Changing a nanobody against ribosomal protein uL29

The target was uL29, a protein of the large ribosomal subunit, from the archaeal group Nitrososphaerota. Nothing here was measured: the structures and the outcomes are all computed predictions.

Target sequence: MVREVRELREKSVDELRAELDTARIELRNLIIKLSMAGQGENTASIRNLKRRIARISTILKEKELEKK

The starting nanobody had this sequence: EVQLLESGGGLVQPGGSLRLSCAASGRTSSILNMGWFRQAPGKGREFVATIAWFAGTAYYGDSVKGRFTISRDNSKNTAYLQMNSLRAEDTAVYYCAASKNYYRGSSSESDYDYWGQGTQVTVSS

Predicted complex (target, then binder):
Amino acid sequence: MVREVRELREKSVDELRAELDTARIELRNLIIKLSMAGQGENTASIRNLKRRIARISTILKEKELEKK
Amino acid sequence: EVQLLESGGGLVQPGGSLRLSCAASGRTSSILNMGWFRQAPGKGREFVATIAWFAGTAYYGDSVKGRFTISRDNSKNTAYLQMNSLRAEDTAVYYCAASKNYYRGSSSESDYDYWGQGTQVTVSS
Repeated sequence: MVREVRELREKSVDELRAELDTARIELRNLIIKLSMAGQGENTASIRNLKRRIARISTILKEKELEKK
Repeated sequence: EVQLLESGGGLVQPGGSLRLSCAASGRTSSILNMGWFRQAPGKGREFVATIAWFAGTAYYGDSVKGRFTISRDNSKNTAYLQMNSLRAEDTAVYYCAASKNYYRGSSSESDYDYWGQGTQVTVSS
């Protein structure tokens, strides 16, 4: 497993929800800021952040199934 | 491309306070995290704190939690570290760091792309 996924799996459901909220805010604002610049700079940053959001969402679903 | 300049270091008595600043300049448009590491003589760099640039969510190392507060001012491209209840163990060179990739609460040096020159903090009894 990648270091990032291992670290995320160690977090509580509440911590993961806070991380997801933070990541979504970062993504929204990064997109707005870069679109105002009129360039495709840092598209890797956008892609990486989308990937992180997807990973958090997946791990959250797994943890919620385990609690049942 | 991104330059980080720390300020606010100095000599302080135990129990005292200092406020560090880190101003970012250059191509700062995609900075997603700014944080602080410190290095005491003969030791490796230790994670101190980091803040998510837009959301303002802060994360702290265990040794400083409750005593240090990280903040930022997006309009000035500047992060701040308020250090209270300082101890001799806090003596170190403090380095500002910034990342173009979000790692939320990252305590790993390798997750940071840009580094400042460092500012000395000395807590002397």

The site was mostly helical. One stretch of the target ran from Glu19 through Thr22, Ala23, Ile25, Glu26, Asn29 and Leu30 to Lys33, and another supplied Ser45, Asn48, Leu49 and Arg52. Glu41 and Asn42 lay in the loop between them, while Arg3 and Glu7 sat near the amino terminus. The nanobody met this surface with its three binding loops, CDR1, CDR2 and CDR3.

Residues are numbered sequentially along each chain, not by an antibody scheme. Every change was made in the nanobody, and each design was built on and compared with the working design, the best one up to that point.

Design 1. The CDR3 change p.Arg104Glu ranked worse than the starting design. Arg104 had formed a salt bridge with the target's Glu19 while also lying against the target's Lys11, which shares its positive charge. With glutamate there, the nanobody could not be placed reliably on the target. Reversing the charge might have suited Lys11, but it plausibly introduced repulsion from Glu19. The change was dropped.

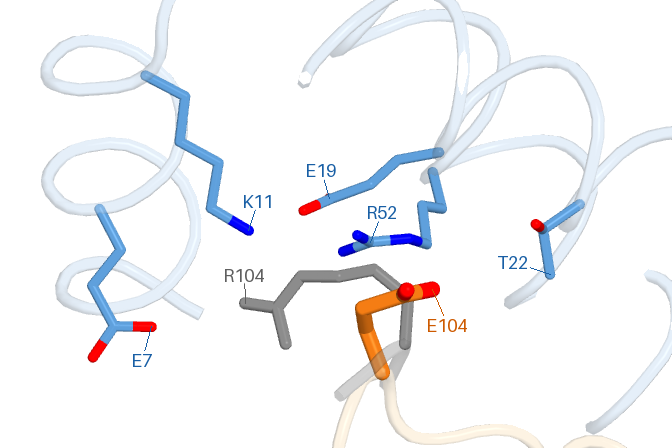
The p.Arg104Glu change near target Lys11 and Glu19, with the old side chain in gray, the new one in orange and target residues in blue. These views use one predicted model apiece and draw its polar contacts as dashes; a bond that most other predictions lack is treated as absent in the text.

Design 2. Combining p.Ala52Gly in CDR2 with p.Asp111Leu in CDR3 gave a design predicted to bind more weakly. Ala52 had rested against the target's Glu26, which glycine hardly reached. Asp111 had made a salt bridge with the target's Arg3, whereas the uncharged leucine leaned on the target's Glu7. The whole nanobody shifted, gaining hydrogen bonds from Ser29 to target Ser45 and from Tyr102 to target Thr22, but losing those contacts that joined Leu32 to target Leu30 and Ala55 and Thr57 to Thr22. The cost could not be divided between the changes, and neither was kept.

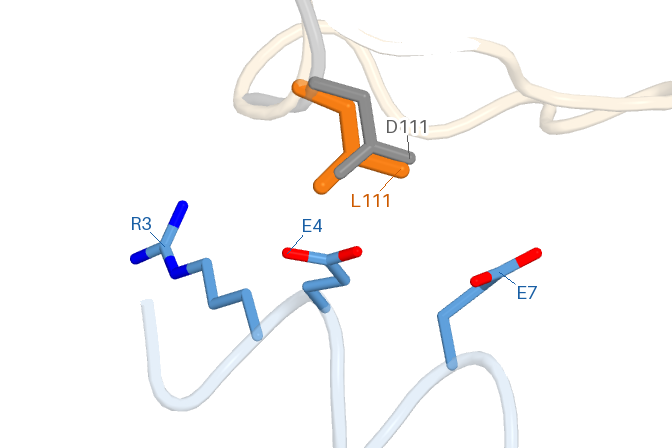
The p.Asp111Leu change beside target Arg3, Glu4 and Glu7, with the old binder laid onto the new pose.

Design 3. With p.Arg104Leu, the ranking was essentially unchanged. Leucine gave up the salt bridge to the target's Glu19 and the awkward approach to Lys11, and settled against Thr22 instead. Nearby, the nanobody's Tyr102 lost touch with the target's Arg52. The arginine's attraction and repulsion may have roughly cancelled, which would explain why a neutral residue could replace it so cheaply. The working design kept Arg104.

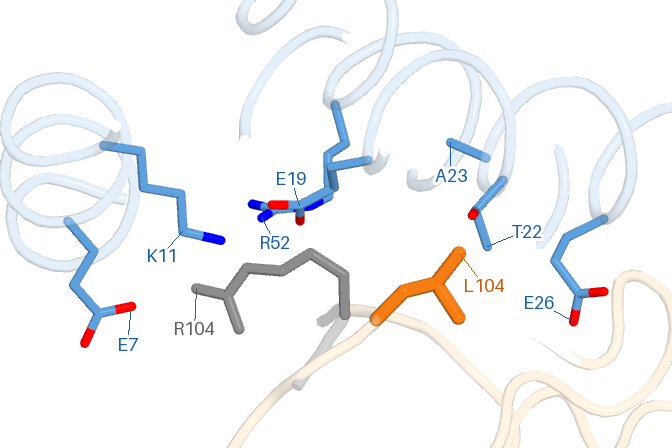
The p.Arg104Leu change, shown with target residues including Lys11, Glu19, Thr22 and Arg52.

Design 4. The pair p.Arg27Lys in CDR1 and p.Tyr59Phe in CDR2 was computed to be about neutral. Arg27 had formed a salt bridge with the target's Glu41, but lysine, despite keeping the charge, found no lasting partner. Tyr59 had only grazed the target's Glu19 and Thr22, and phenylalanine made no consistent contact. The salt bridge from the nanobody's Arg104 to Glu19 also disappeared. These ion pairs seemed to contribute little, as is common when water competes for exposed charges. Neither change was adopted.

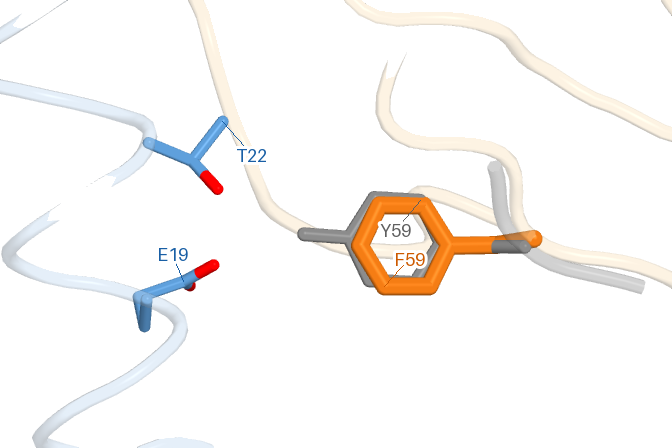
The p.Tyr59Phe change near target Glu19 and Thr22.

Design 5. Making p.Phe54Gly in CDR2 together with p.Asn101His in CDR3 ranked far worse. The ring of Phe54 had spread across the target's Glu26, Asn29, Leu30 and Lys33, with a backbone hydrogen bond to Glu26 as well. Asn101 had hydrogen-bonded to the target's Asn48. The new design had no dependable binding position. Removing such a broad ring contact was a likely cause, although the histidine could also have contributed. Both changes were discarded.

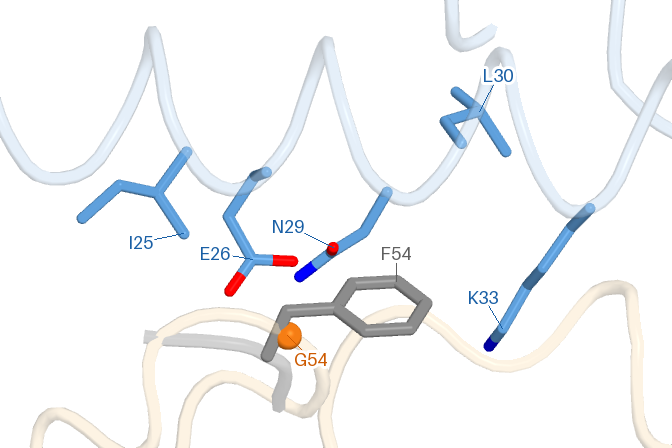
The p.Phe54Gly change against target Ile25, Glu26, Asn29, Leu30 and Lys33.

Design 6. When p.Leu32Phe in CDR1 was paired with p.Tyr59Phe, the nanobody was predicted to bind much more weakly. Leu32 had made a hydrophobic contact with the target's Leu30, while Tyr59 sat at the fringe near Glu19 and Thr22. No trustworthy arrangement of the complex emerged. Because p.Tyr59Phe had been tolerated in design 4, suspicion fell on position 32, where a rigid ring may not have fitted the space leucine occupied. The working design stayed as it was.

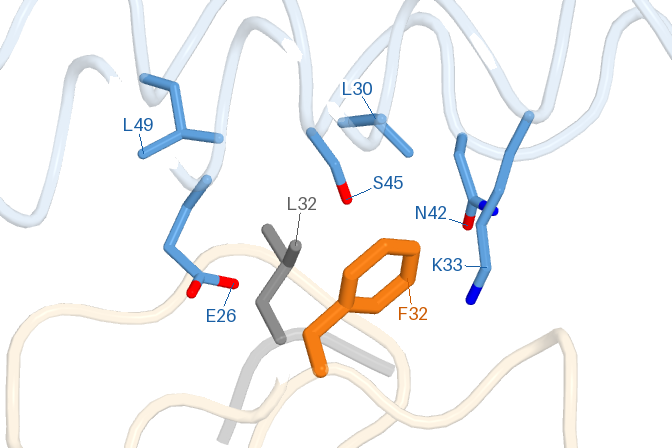
The p.Leu32Phe change among target residues including Glu26, Leu30, Lys33 and Leu49.

Design 7. On its own, p.Ala52Leu was computed to be strongly unfavorable. The methyl group of Ala52 had sat against the target's Glu26, the same residue held by backbone hydrogen bonds from the nanobody's Trp53, Phe54 and Ala55. With leucine, the docking became uncertain. A larger side chain probably kept CDR2 from approaching closely enough to make those bonds, and it was not retained.

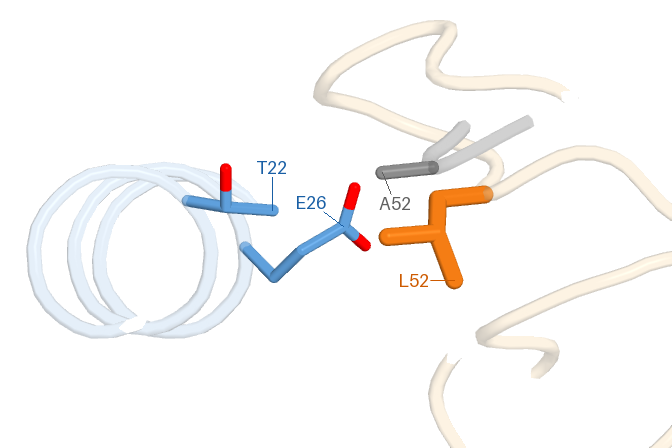
The p.Ala52Leu change beside target Thr22 and Glu26.

Design 8. The single change p.Ala52Gly ranked far below the working design. It removed the methyl group that met the target's Glu26, and the complex had no well-defined arrangement. Glycine also frees the backbone, so the loop may have lost shape as well as contact. With both a larger and a smaller residue faring badly, alanine appeared to be the size that fitted, and it stayed. Why the same glycine cost less alongside p.Asp111Leu in design 2 was unclear.

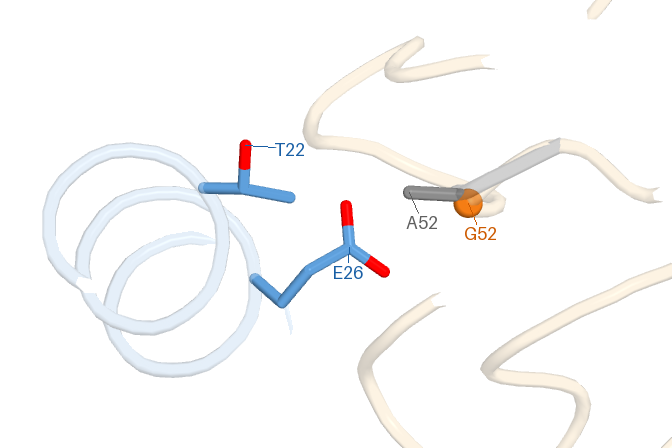
The p.Ala52Gly change near target Thr22 and Glu26, with the variant laid onto the earlier design's pose.

Design 9. Two CDR2 changes, p.Ala55Ser and p.Tyr59Ser, were together predicted to weaken binding. Ala55 had nestled against the target's Thr22 and Ile25 while its backbone bonded to Glu26, and Tyr59 had brushed Glu19 and Thr22. The serine pair could not be positioned with confidence. A hydroxyl may have been poorly suited to the nonpolar surface of Ile25, but losing the ring at position 59 could have mattered too. Neither change went forward.

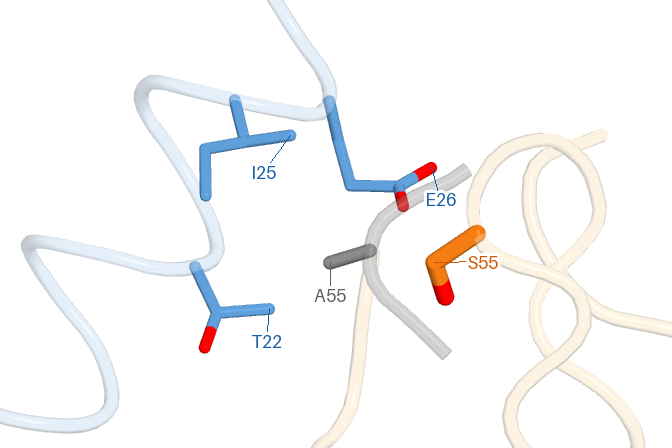
The p.Ala55Ser change next to target Thr22, Ile25 and Glu26.

Design 10. For p.Phe54Leu, the computed effect was large and unfavorable. Leucine kept the hydrophobic character of the residue that had covered the target's Glu26, Asn29, Leu30 and Lys33, yet no reliable binding mode was found. Read alongside design 5, this suggested that the patch needed the breadth and flatness of an aromatic ring. Phe54 remained.

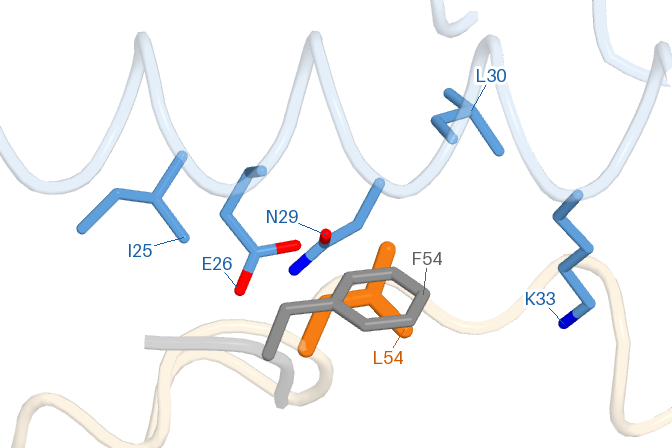
The p.Phe54Leu change facing target Ile25, Glu26, Asn29, Leu30 and Lys33.

Design 11. The change p.Arg104Gly was predicted to make the nanobody bind more tightly. Both the salt bridge to the target's Glu19 and the like-charge contact with Lys11 vanished, and glycine only skimmed Glu19 and Arg52. Elsewhere in CDR3, Asn101 gained a close contact with the target's Asn48. Charge removal alone was an unlikely explanation, since leucine had brought no gain and glutamate had also removed the positive charge. More plausibly, glycine's small size or backbone freedom let the loop settle better. This became the working design.

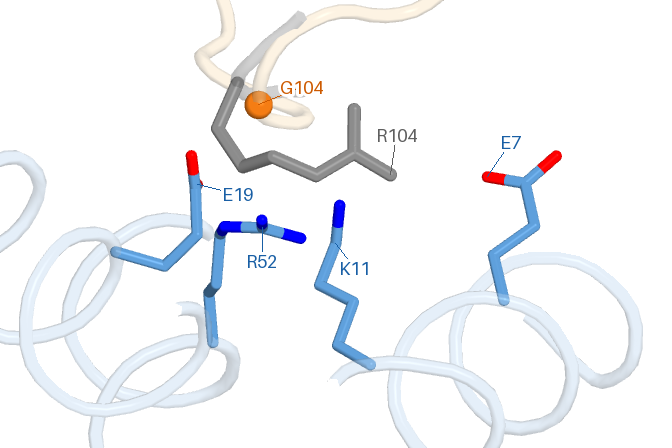
The p.Arg104Gly change, shown with target Glu7, Lys11, Glu19 and Arg52.

Design 12. Adding p.Tyr103Ile and p.Ser108Thr, both in CDR3, produced a design that ranked better. Position 103 had only marginal contact with the target's Arg52, before and after. Ser108 had scarcely reached the target's Arg3, whereas threonine hydrogen-bonded to it and lay against it. Threonine keeps the hydroxyl and adds a methyl group, which suits a partner with a polar tip and a hydrocarbon stem. That was the visible gain, but neither change was tested alone, so the credit belonged to the pair. Both joined Gly104 in the working design.

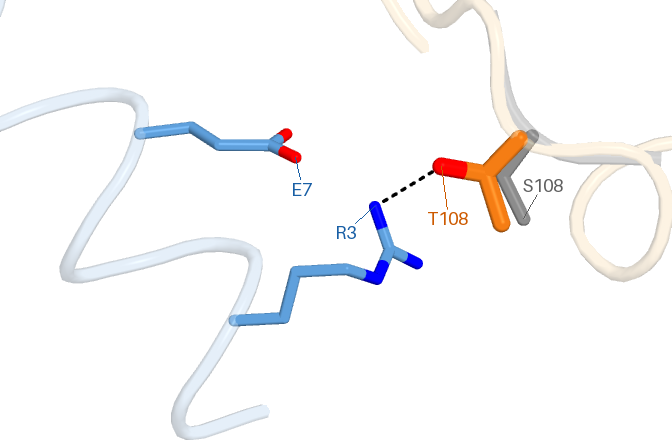
The p.Ser108Thr change beside target Arg3 and Glu7.

Design 13. The neighboring changes p.Tyr102Arg and p.Ile103Leu were computed to be highly unfavorable. In the working design, Tyr102 hydrogen-bonded to the target's Glu19 and lay among Thr22, Ala23, Glu26, Leu49 and Arg52, between the helices. Arginine swung out to form a salt bridge with the target's Glu7 and touch Glu4, coming close to the positive charges of Arg3 and Arg52. Leu103 moved into the vacated space, and the nanobody's Leu32 lost contact with target Leu30. Refilling that space with leucine apparently did not make up for the ring and the rearrangement. The pair was rejected.

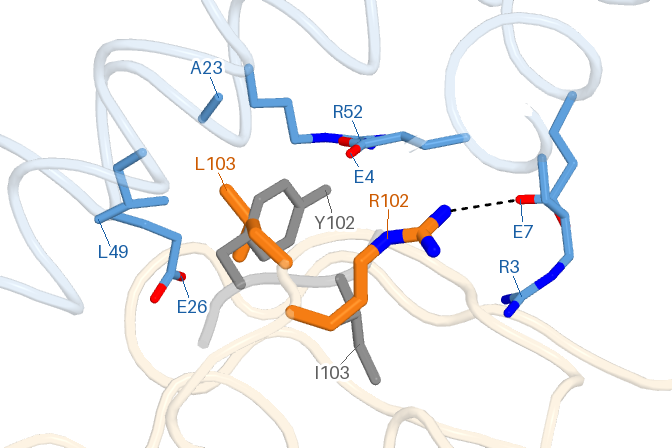
The p.Tyr102Arg and p.Ile103Leu changes with target residues including Arg3, Glu7, Glu26, Leu49 and Arg52, the old binder laid onto the new pose.

Design 14. A design carrying p.Ala55Val and p.Tyr102Phe ranked much worse. Valine kept alanine's contacts and also pressed against the target's Glu26. Phenylalanine stayed in the tyrosine's place but lost the hydrogen bond to Glu19 and the contact with Arg52. In CDR2, Ala52 and the Trp53 backbone let go of Glu26, and Tyr59 lost a hydrogen bond that it made to Glu19 in the working design. Crowding by valine, the missing hydroxyl or both could have been responsible, and neither change was kept.

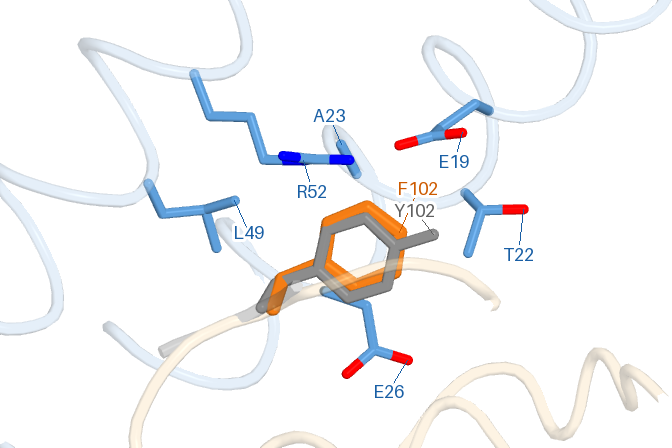
The p.Tyr102Phe change among target Glu19, Thr22, Ala23, Glu26, Leu49 and Arg52.

Design 15. With p.Leu32Trp, predicted binding was far weaker. Leucine had touched the target's Leu30, and tryptophan extended to Asn29 and Lys33 as well. New hydrogen bonds joined the nanobody's Ser29 to target Lys33 and its Asn101 to target Ser45. However, Phe54 lost its contacts with Leu30 and Lys33, and the Trp53 backbone lost its bond to Glu26. The larger ring seemed to compete with Phe54 for the same surface, which could also account for design 6. Leu32 was retained.

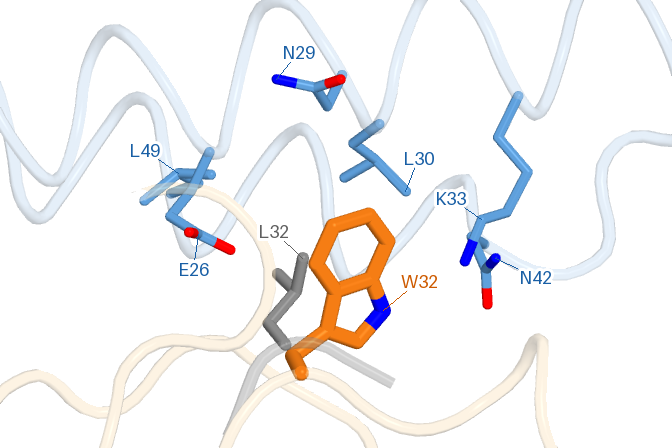
The p.Leu32Trp change near target residues including Asn29, Leu30 and Lys33.

Design 16. The change p.Ile103Ser ranked worse than the working design. Both residues made only glancing contact with the target's Arg52, so the contacts did not explain the result. A bulkier, branched residue might have helped to shape the loop next to Tyr102. Isoleucine stayed.

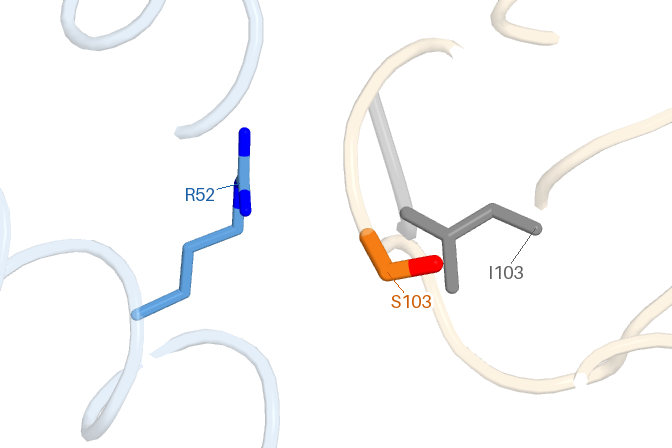
The p.Ile103Ser change near target Arg52.

Design 17. Introducing p.Tyr59His left predicted binding about the same. Tyr59 had hydrogen-bonded to the target's Glu19 and rested against it, while the shorter histidine hardly reached it. As in design 4, this edge position seemed to accept another ring at little cost. The working design was left unchanged.

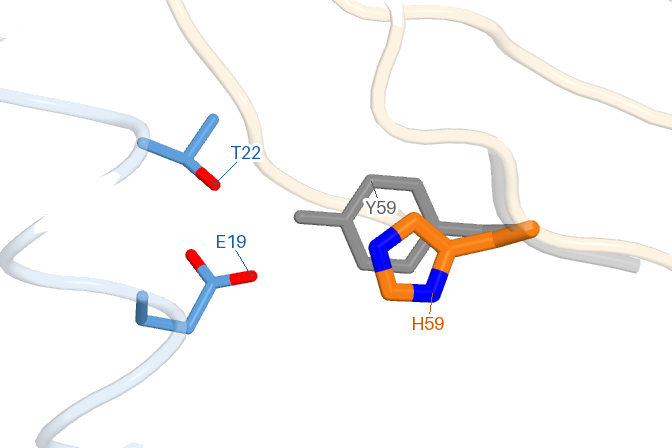
The p.Tyr59His change near target Glu19 and Thr22.

The best design overall was design 12, carrying p.Tyr103Ile, p.Arg104Gly and p.Ser108Thr, all in CDR3. It ranked far better than the start, and its interface was predicted with confidence.

Final sequence: EVQLLESGGGLVQPGGSLRLSCAASGRTSSILNMGWFRQAPGKGREFVATIAWFAGTAYYGDSVKGRFTISRDNSKNTAYLQMNSLRAEDTAVYYCAASKNYIGGSSTESDYDYWGQGTQVTVSS

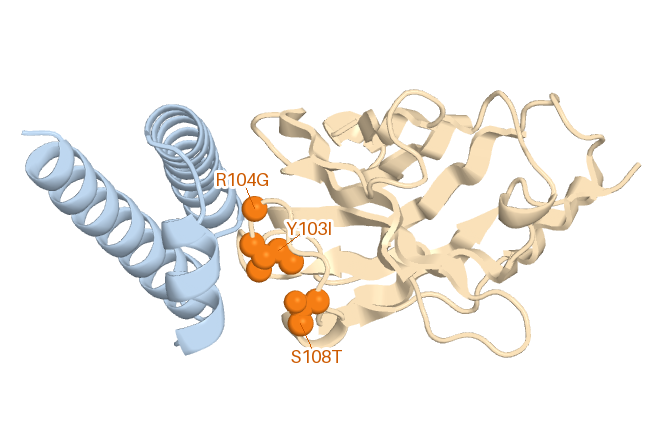
The whole final complex, with the target in pale blue, the binder in pale orange and the side chains that differ from the start as orange spheres.

For this target, the predictions favored a close fit around its Glu26, held by the backbone of nanobody residues 53 to 55. They favored alanine at 52, a phenylalanine ring at 54 across target Asn29, Leu30 and Lys33, and leucine rather than an aromatic residue beside it at 32. Alanine at 55 and tyrosine at 102, whose ring lay between the helices and whose hydrogen bond reached target Glu19, also looked worth keeping, although both were changed only in pairs.

The predicted gains came from the rest of CDR3: glycine at 104, and isoleucine at 103 together with threonine at 108 facing target Arg3. Positions 27 and 59 tolerated similar side chains. The predictions argued against an acid at 104, serine at 103, resizing residue 52, shrinking residue 54, and adding bulk that displaced CDR2, even when that bulk made new contacts.